# Minibinder designs against a bacterial CBS domain-containing protein

The target is a bacterial CBS domain-containing protein.

Target sequence: MRTAKDIMTSPAITIGPDADITEAAKILLDRDINGLPVVDDSGRVVGIICQSDLVRMQKSLPIPSLFTLLDGFVPLSTTALLETEVKRIAASKVADAMTRKVEFISPDTGVDIIATLMVDKQFHTLPVVDQGRLVGVVGKRDILRTLLPR

Starting binder sequence: SPAIAETRRLIEVAELLRELGYRRKRARPDGGSEEIQARYRAFFRDIDRLIAKLRRRLAALEAQQ

Co-folded model of the target and the binder:
Amino acid sequence: MRTAKDIMTSPAITIGPDADITEAAKILLDRDINGLPVVDDSGRVVGIICQSDLVRMQKSLPIPSLFTLLDGFVPLSTTALLETEVKRIAASKVADAMTRKVEFISPDTGVDIIATLMVDKQFHTLPVVDQGRLVGVVGKRDILRTLLPR
Amino acid sequence: SPAIAETRRLIEVAELLRELGYRRKRARPDGGSEEIQARYRAFFRDIDRLIAKLRRRLAALEAQQ
Repeated sequence: MRTAKDIMTSPAITIGPDADITEAAKILLDRDINGLPVVDDSGRVVGIICQSDLVRMQKSLPIPSLFTLLDGFVPLSTTALLETEVKRIAASKVADAMTRKVEFISPDTGVDIIATLMVDKQFHTLPVVDQGRLVGVVGKRDILRTLLPR
Repeated sequence: SPAIAETRRLIEVAELLRELGYRRKRARPDGGSEEIQARYRAFFRDIDRLIAKLRRRLAALEAQQ
């Protein structure tokens, strides 16, 4: 049985909560990833910042997401309203935009369970946490590599 | 100059949002519903106008140095 530790990306690419949101956006674009674990100075996962509509659509947690404009739900708006959003993003830190309720998996979590979580809960990135510390990440590409013959 | 640095930062953010919008649009297998396609068209129109406005502002500020 393959598990998270067998397929995860390690070490994980991370960002601190006090970083500028533009730094997070550049990492996500340059590495072509959908989510970036936010870790504090102790290495503990304190959030995730991602492109997912699921972060935006959590109505009980109205935590802003850097990428809400990009998922096809951007209202028709004037240039002035868009400039206001650009200014807000430019002034924001990762902690201001990150999702604080993060679903974690362990190094021993089986690949079949991980795949089910990603499909059923529509997660794009799952941090792998061991004894309270981030040890890796699993994305959809990691799962797809498990399913491919090569 | 603080005004120059701020304007450059706004251009950077706007250009990042434009690139992310382009990637999201391309990732949709069918292009989405007509409503979704119209929202992307409006977004690209508005973000391009904003970038142009910010670039003119930057040029004016730099000319004042």

All structures and binding outcomes below come from computation, and none has been measured.

## 1. E19T/L20W/G21V/L50E

In the binder's first helix, E19 rests on the target's L29, L20 on L29 and F67, and G21 grazes L70. In its second helix, L50 lies against the target's T79, L82, E83 and V86.

This mutant is expected to be a weaker binder, so the starting design remains the baseline. The pose shifts, W20 moves to the target's Q51, L54 and V55, and T19 and V21 find no stable partner. E50 trades hydrophobic packing for a negative charge beside the target's E83, a plausible source of repulsion.

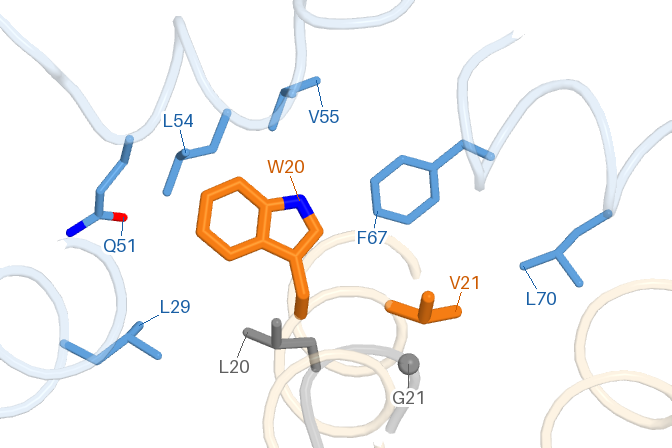
L20W and G21V with target L29, Q51, L54, V55, F67 and L70; old side chains are gray, new ones orange and target residues blue. These views use one predicted model apiece and draw its polar contacts as dashes; the text goes by what most predictions agree on, which may be fewer bonds.

## 2. G21V/D46L

Binder G21 only brushes the target's L70, while D46, in the second helix, sits loosely by target S77, T78, T79 and L82.

The pair is predicted to strengthen binding and becomes the baseline. V21 now rests on the target's L70, and L46 on L76 and T78. Adding nonpolar surface at both sites probably outweighs the contacts that binder L20 and F43 lose with target F67 and L70.

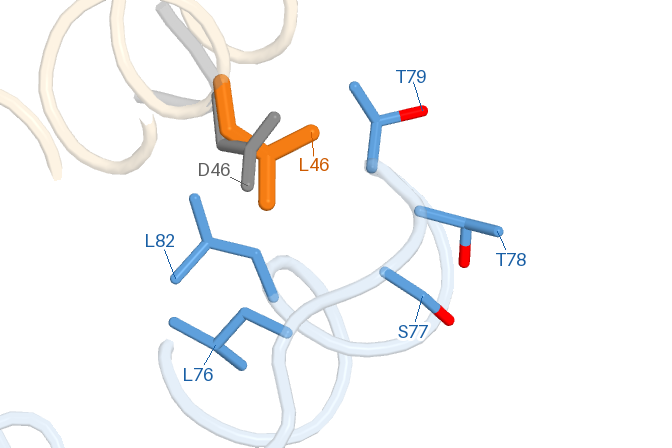
D46L with target L76, S77, T78, T79 and L82.

## 3. L16I/R24M/I47V/L50T

First-helix L16 touches the target's T22 and K26, and R24 forms salt bridges with target D53 and D71. Second-helix I47 meets target L82, and L50 covers T79, L82, E83 and V86.

Predicted binding is essentially unchanged, and the baseline stays. I16 and V47 keep the same partners, T50 retains target L82 and E83, and M24 finds V55 and F67. The R24 salt bridges appear dispensable, although gains and losses could be cancelling.

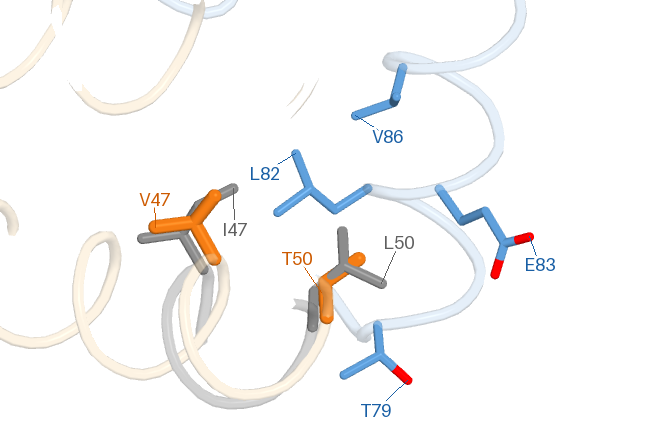
L50T and I47V with target T79, L82, E83 and V86.

## 4. V13I/L17K

Both edits fall in the first helix, where V13 nestles among the target's T22, V86, I89 and A90, and L17 touches L69.

The calculation strongly disfavors this mutant and cannot place it reliably on the target. Isoleucine may crowd the valine's site, or lysine may bring a charge into nonpolar surroundings, but there are no dependable contacts to decide between them.

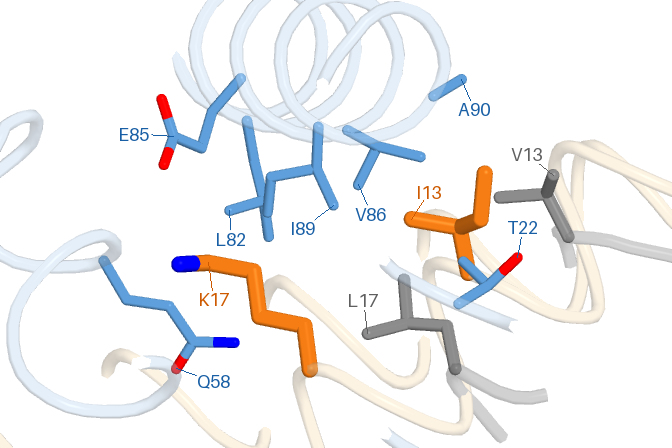
V13I and L17K with target T22, Q58, V86, I89 and A90.

## 5. E12L/L17I/R39V/L50V

First-helix E12 forms a salt bridge with the target's K26, and L17 touches L69. Second-helix R39 skims target G72, while L50 spans T79, L82, E83 and V86.

Together the edits are predicted to impair binding severely. The pose moves, and although V39 gains the target's L66, V50 keeps only L82 and E83. L12 cannot form the salt bridge, I17 makes only glancing contact, and binder L16 leaves target T22 and K26. A loosened first helix is the likely cost.

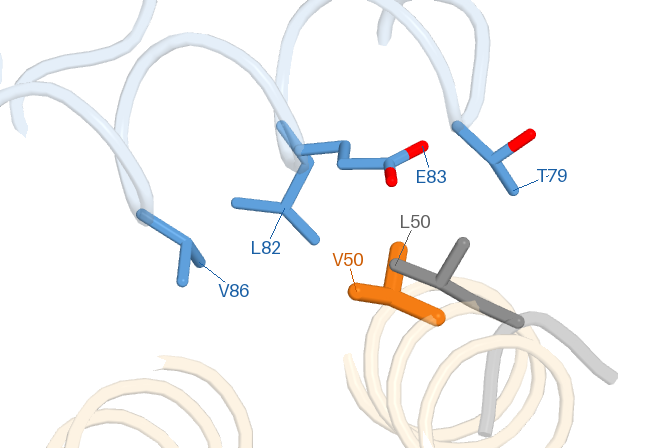
L50V with target T79, L82, E83 and V86.

## 6. L17F/E19S/R24M/L46D

Binder L17 and E19 touch the target's L69 and L29, respectively. R24 pairs with target D53 and D71, and L46 lies on L76 and T78.

This combination is expected to hurt binding. F17 reaches the target's Q58 and I89, S19 keeps L29, and M24 meets V55, but the restored D46 hardly engages. Since R24M was tolerated in mutant 3, the lost leucine packing at 46 is a likelier cause, though F17 or S19 may contribute.

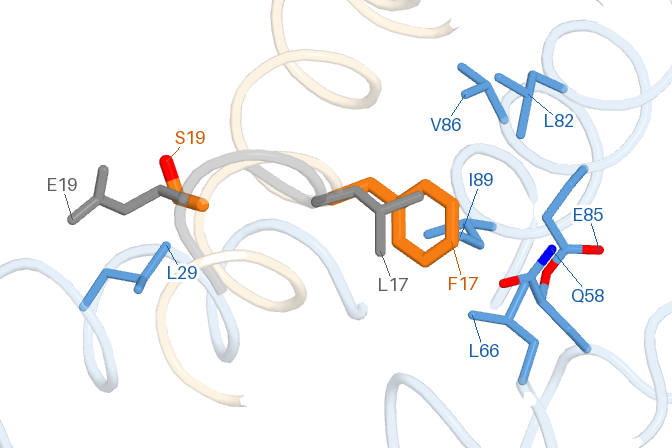
L17F and E19S with target L29, Q58, V86 and I89.

## 7. A14D/R23Y

In the first helix, A14 sits against the target's V86, and R23 lies on L29 while forming a salt bridge with D32.

A much weaker binder is expected, and no trustworthy pose emerges. Aspartate would put a charge against a hydrophobic valine, and tyrosine cannot supply the positive charge that suits target D32. Either could account for the loss.

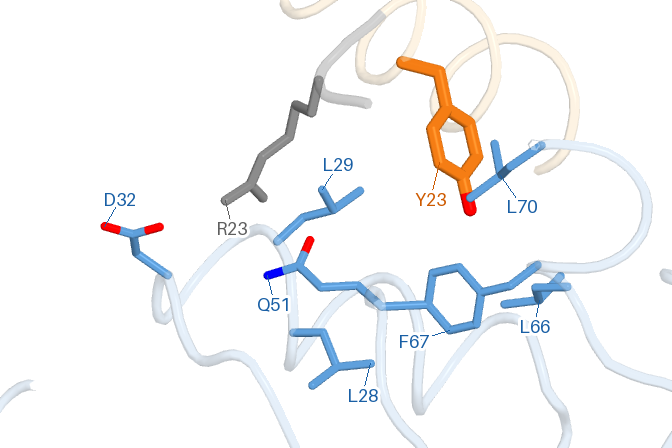
R23Y, laid onto the baseline's pose, with target L28, L29, D32 and Q51.

## 8. R24E/G31M/F43W/I47V

Binder R24 pairs with the target's D53 and D71, and G31, in the loop between the helices, has no steady partner. In the second helix, F43 grazes target L76 and L82, and I47 rests on L82.

The calculation strongly favors this mutant, which becomes the baseline. The pose shifts, and W43 lies against a target loop at Q58, S60 and L61, hydrogen-bonding to Q58. V47 keeps target L82, E24 only skims V55 and L61, and M31 stays uninvolved. Tryptophan's broad ring and hydrogen-bond donor offer the clearest explanation, but this mutant does not isolate them.

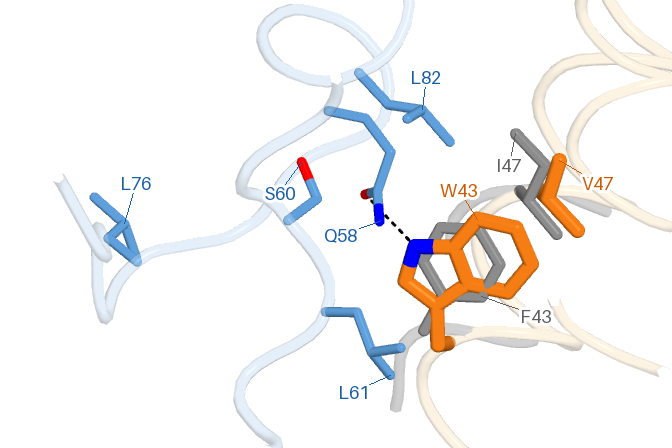
F43W and I47V with target Q58, S60, L61, L76 and L82.

## 9. L20Y/R28Y

In the new pose, binder L20 sits among the target's L29, Q51 and L54. R28, in the binder's loop, has no lasting target contact.

The edits are predicted to weaken binding greatly. Y28 remains uninvolved, while Y20 keeps the leucine's partners and adds a hydrogen bond to the backbone of target A25. However, binder V21 loses target V55, and R23 loses its D32 salt bridge and its hydrogen bond to the L29 backbone. The larger ring probably displaces its neighbors.

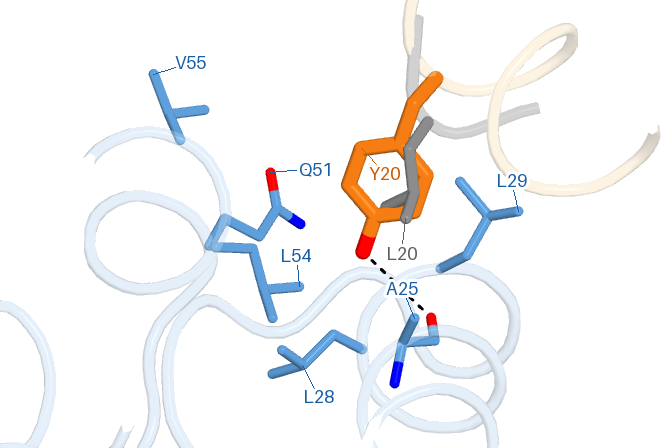
L20Y with target A25, L29, Q51, L54 and V55.

## 10. Y40F/K53M

In the second helix, Y40 lies on the target's L61 and I63, and K53 forms a salt bridge with E83.

The result is expected to be a weaker binder. F40 keeps only target I63, M53 trades the salt bridge for packing on T79, and binder R23 loses its backbone hydrogen bond. The missing charge pair may matter, though it also vanished in mutant 3 at no net predicted cost.

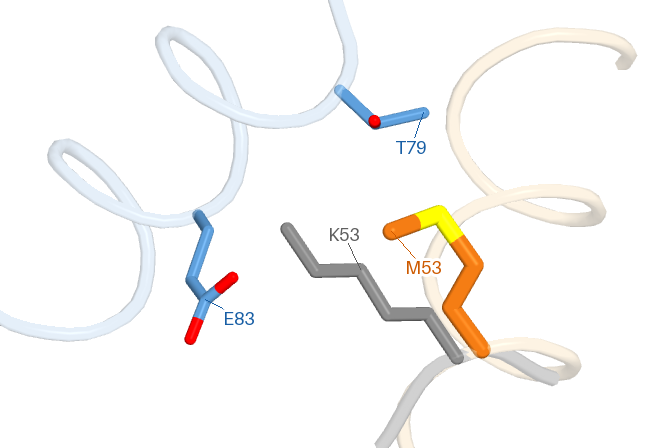
K53M with target T79 and E83.

## 11. V21I/Y40F

Binder V21 touches the target's V55, and Y40 covers L61 and I63.

This pair is disfavored by the calculation. I21 adds target L61 and F40 keeps both partners, so the contacts do not explain the decline. Y40F is shared with mutant 10, which suggests, without proving, that the tyrosine hydroxyl is useful.

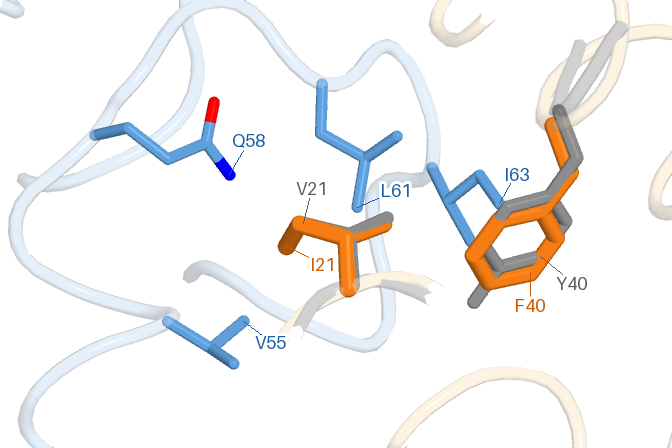
V21I and Y40F with target V55, Q58, L61 and I63.

## 12. L46R/V47I

These second-helix neighbors both touch the target's L82, with L46 also covering T78 and T79.

The edits are predicted to impair binding. I47 keeps target L82, but R46 turns to L76 and hydrogen-bonds to the S77 backbone. Binder W43 also loses its hold on target Q58. As with aspartate in mutant 6, a charged side chain seems a poor substitute for leucine at 46.

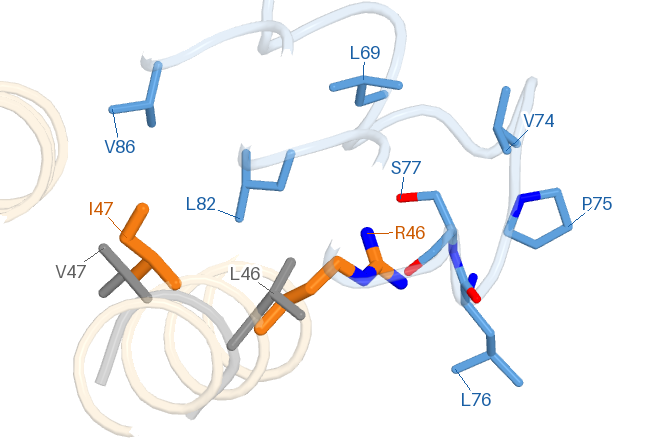
L46R and V47I with target L76, S77, L82 and V86.

## 13. A14M/L17M

One turn apart on the first helix, A14 meets the target's V86 and L17 meets Q58.

The calculation disfavors the pair by a wide margin. Both methionines keep those partners, yet binder V47 leaves target L82 and R23 loses its hydrogen bond to the L29 backbone. Extra length, especially in place of alanine, may stop the helices from seating closely.

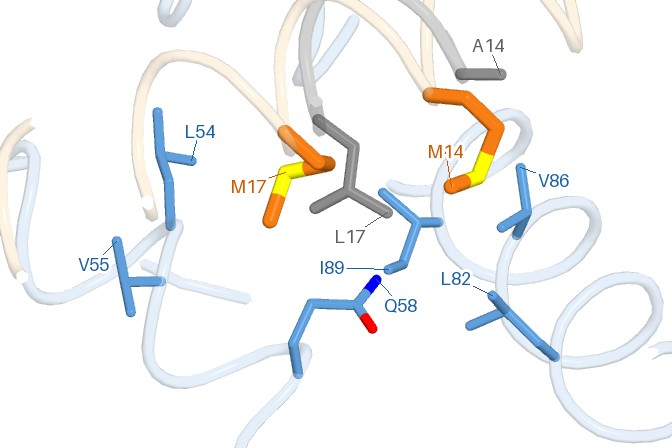
L17M and A14M with target L54, V55, Q58, V86 and I89.

## 14. L10Y/E12F/V13I/R23M

Along the first helix, L10 touches the target's V86 and K87, and V13 sits among T22, V86, I89 and A90. E12 and R23 form salt bridges with target K26 and D32, respectively.

This set is expected to hurt binding badly. Y10 and F12 spread over more of the target and I13 keeps its partners, but both salt bridges go and M23 disengages. Binder A14 loses target V86, and L16 slips from T22 and K26. Added bulk apparently cannot replace the charge pairs and close fit.

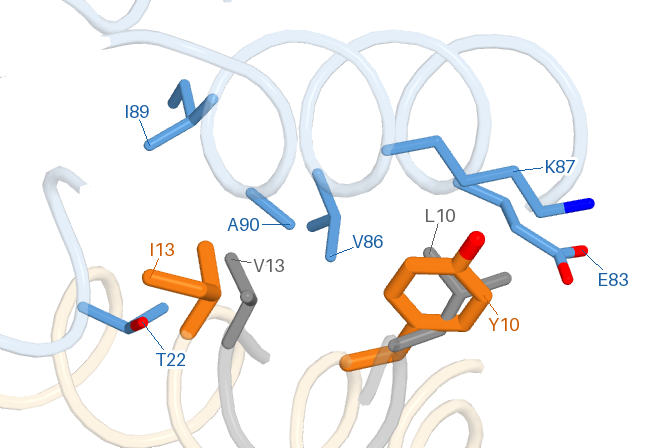
V13I and L10Y with target T22, V86, K87, I89 and A90.

## 15. R9K/W43F

First-helix R9 forms a salt bridge with the target's D20 and touches A90, hydrogen-bonding to its backbone. W43 lies on target Q58, S60 and L61.

Binding is predicted to weaken. K9 preserves the salt bridge but loses target A90. F43, whose ring cannot donate a hydrogen bond, leaves the loop and only brushes L82. This supports a role for tryptophan, although the arginine edit may share the cost.

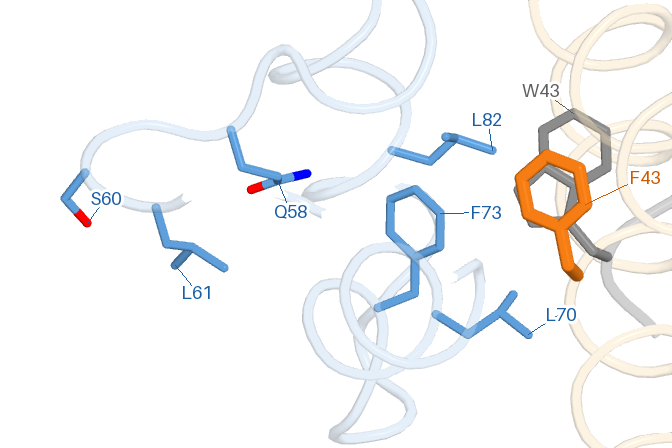
W43F with target Q58, S60, L61 and L82.

## 16. E12D/V13L/L17F/Y40T

Binder E12 pairs with the target's K26, V13 sits among T22, V86, I89 and A90, and L17 touches Q58. Y40 covers target L61 and I63.

The mutant is expected to be a far weaker binder. D12 loses K26, presumably for lack of reach, and T40 touches only target P64. L13 keeps its partners and F17 adds target L54 and I89, but binder A14 and L16 lose V86 and T22. Larger side chains may again be pushing the first helix out of place.

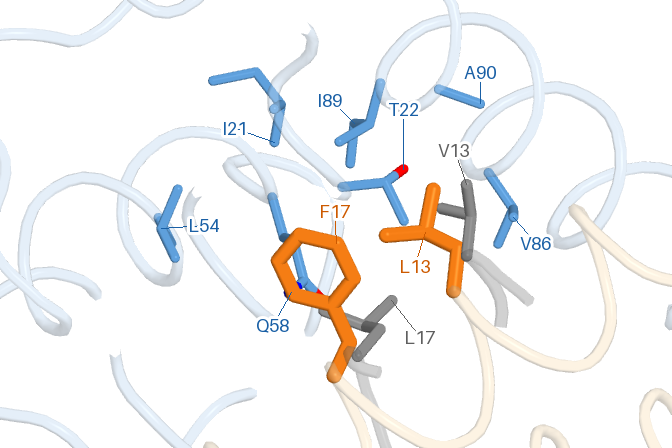
V13L and L17F with target T22, L54, Q58, V86, I89 and A90.

## 17. V13T/W43L

Binder V13 occupies the site formed by the target's T22, V86, I89 and A90, while W43 holds the loop around Q58.

These edits are predicted to impair binding sharply. T13 keeps the same partners but brings a hydroxyl into a mostly nonpolar site. L43 abandons the loop and only grazes target L70, and binder V21 loses V55. Both edits probably cost something.

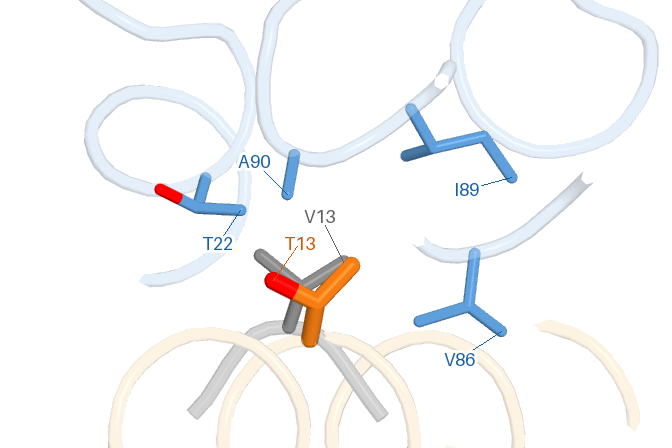
V13T with target T22, V86, I89 and A90.

## 18. R9N/E12P/E24Q/L50Q

Binder R9 and E12 form salt bridges with the target's D20 and K26, respectively. E24 skims target V55 and L61, and L50 rests on L82 and E83.

The calculation heavily disfavors the combination. N9 and P12 lose both salt bridges, and proline is likely to distort the first helix. Q24 stays peripheral. Q50 gains a hydrogen bond to target E83, but binder K53 loses its salt bridge to that residue.

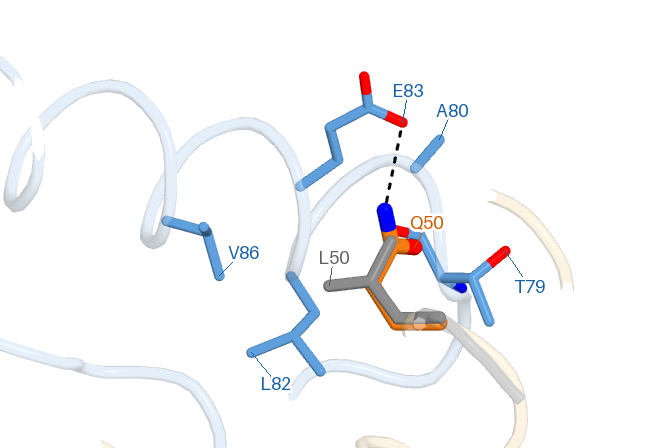
L50Q with target T79, A80, L82, E83 and V86.

## The overall design

Mutant 8 is the best design, carrying G21V/R24E/G31M/F43W/D46L/I47V relative to the start. It is expected to be a much stronger binder than the starting design, and its interface is modelled with confidence.

Final binder sequence: SPAIAETRRLIEVAELLRELVYREKRARPDMGSEEIQARYRAWFRLVDRLIAKLRRRLAALEAQQ

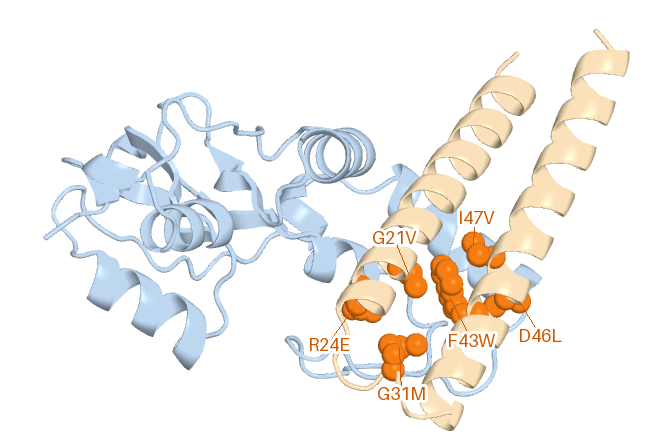
The final complex, with the target pale blue, the binder pale orange and side chains that differ from the start as orange spheres.

## What this target wants

Every mutant combines edits, so preferences at single positions are inferences.

On the first helix, the predictions favor compact nonpolar side chains: V13 among the target's T22, V86, I89 and A90, A14 against V86, L20 among L29, Q51 and L54, and V21 on V55. Leucines at binder positions 10, 16 and 17 complete this face. Around it, they favor long charged side chains, with binder R9, E12 and R23 reaching target D20, K26 and D32.

On the second helix, they favor W43 and Y40 against the target loop from Q58 to I63. Binder L46, V47 and L50 cover target L82, while K53 and R57 complement E83.

The calculation disfavors mutants with extra bulk at binder positions 13, 14 or 20, polar or charged residues at 13, 14 or 17, a charge at 46, an acid beside target E83, or a smaller side chain in place of W43. New contacts are no guarantee of predicted gain when neighboring residues lose their hold.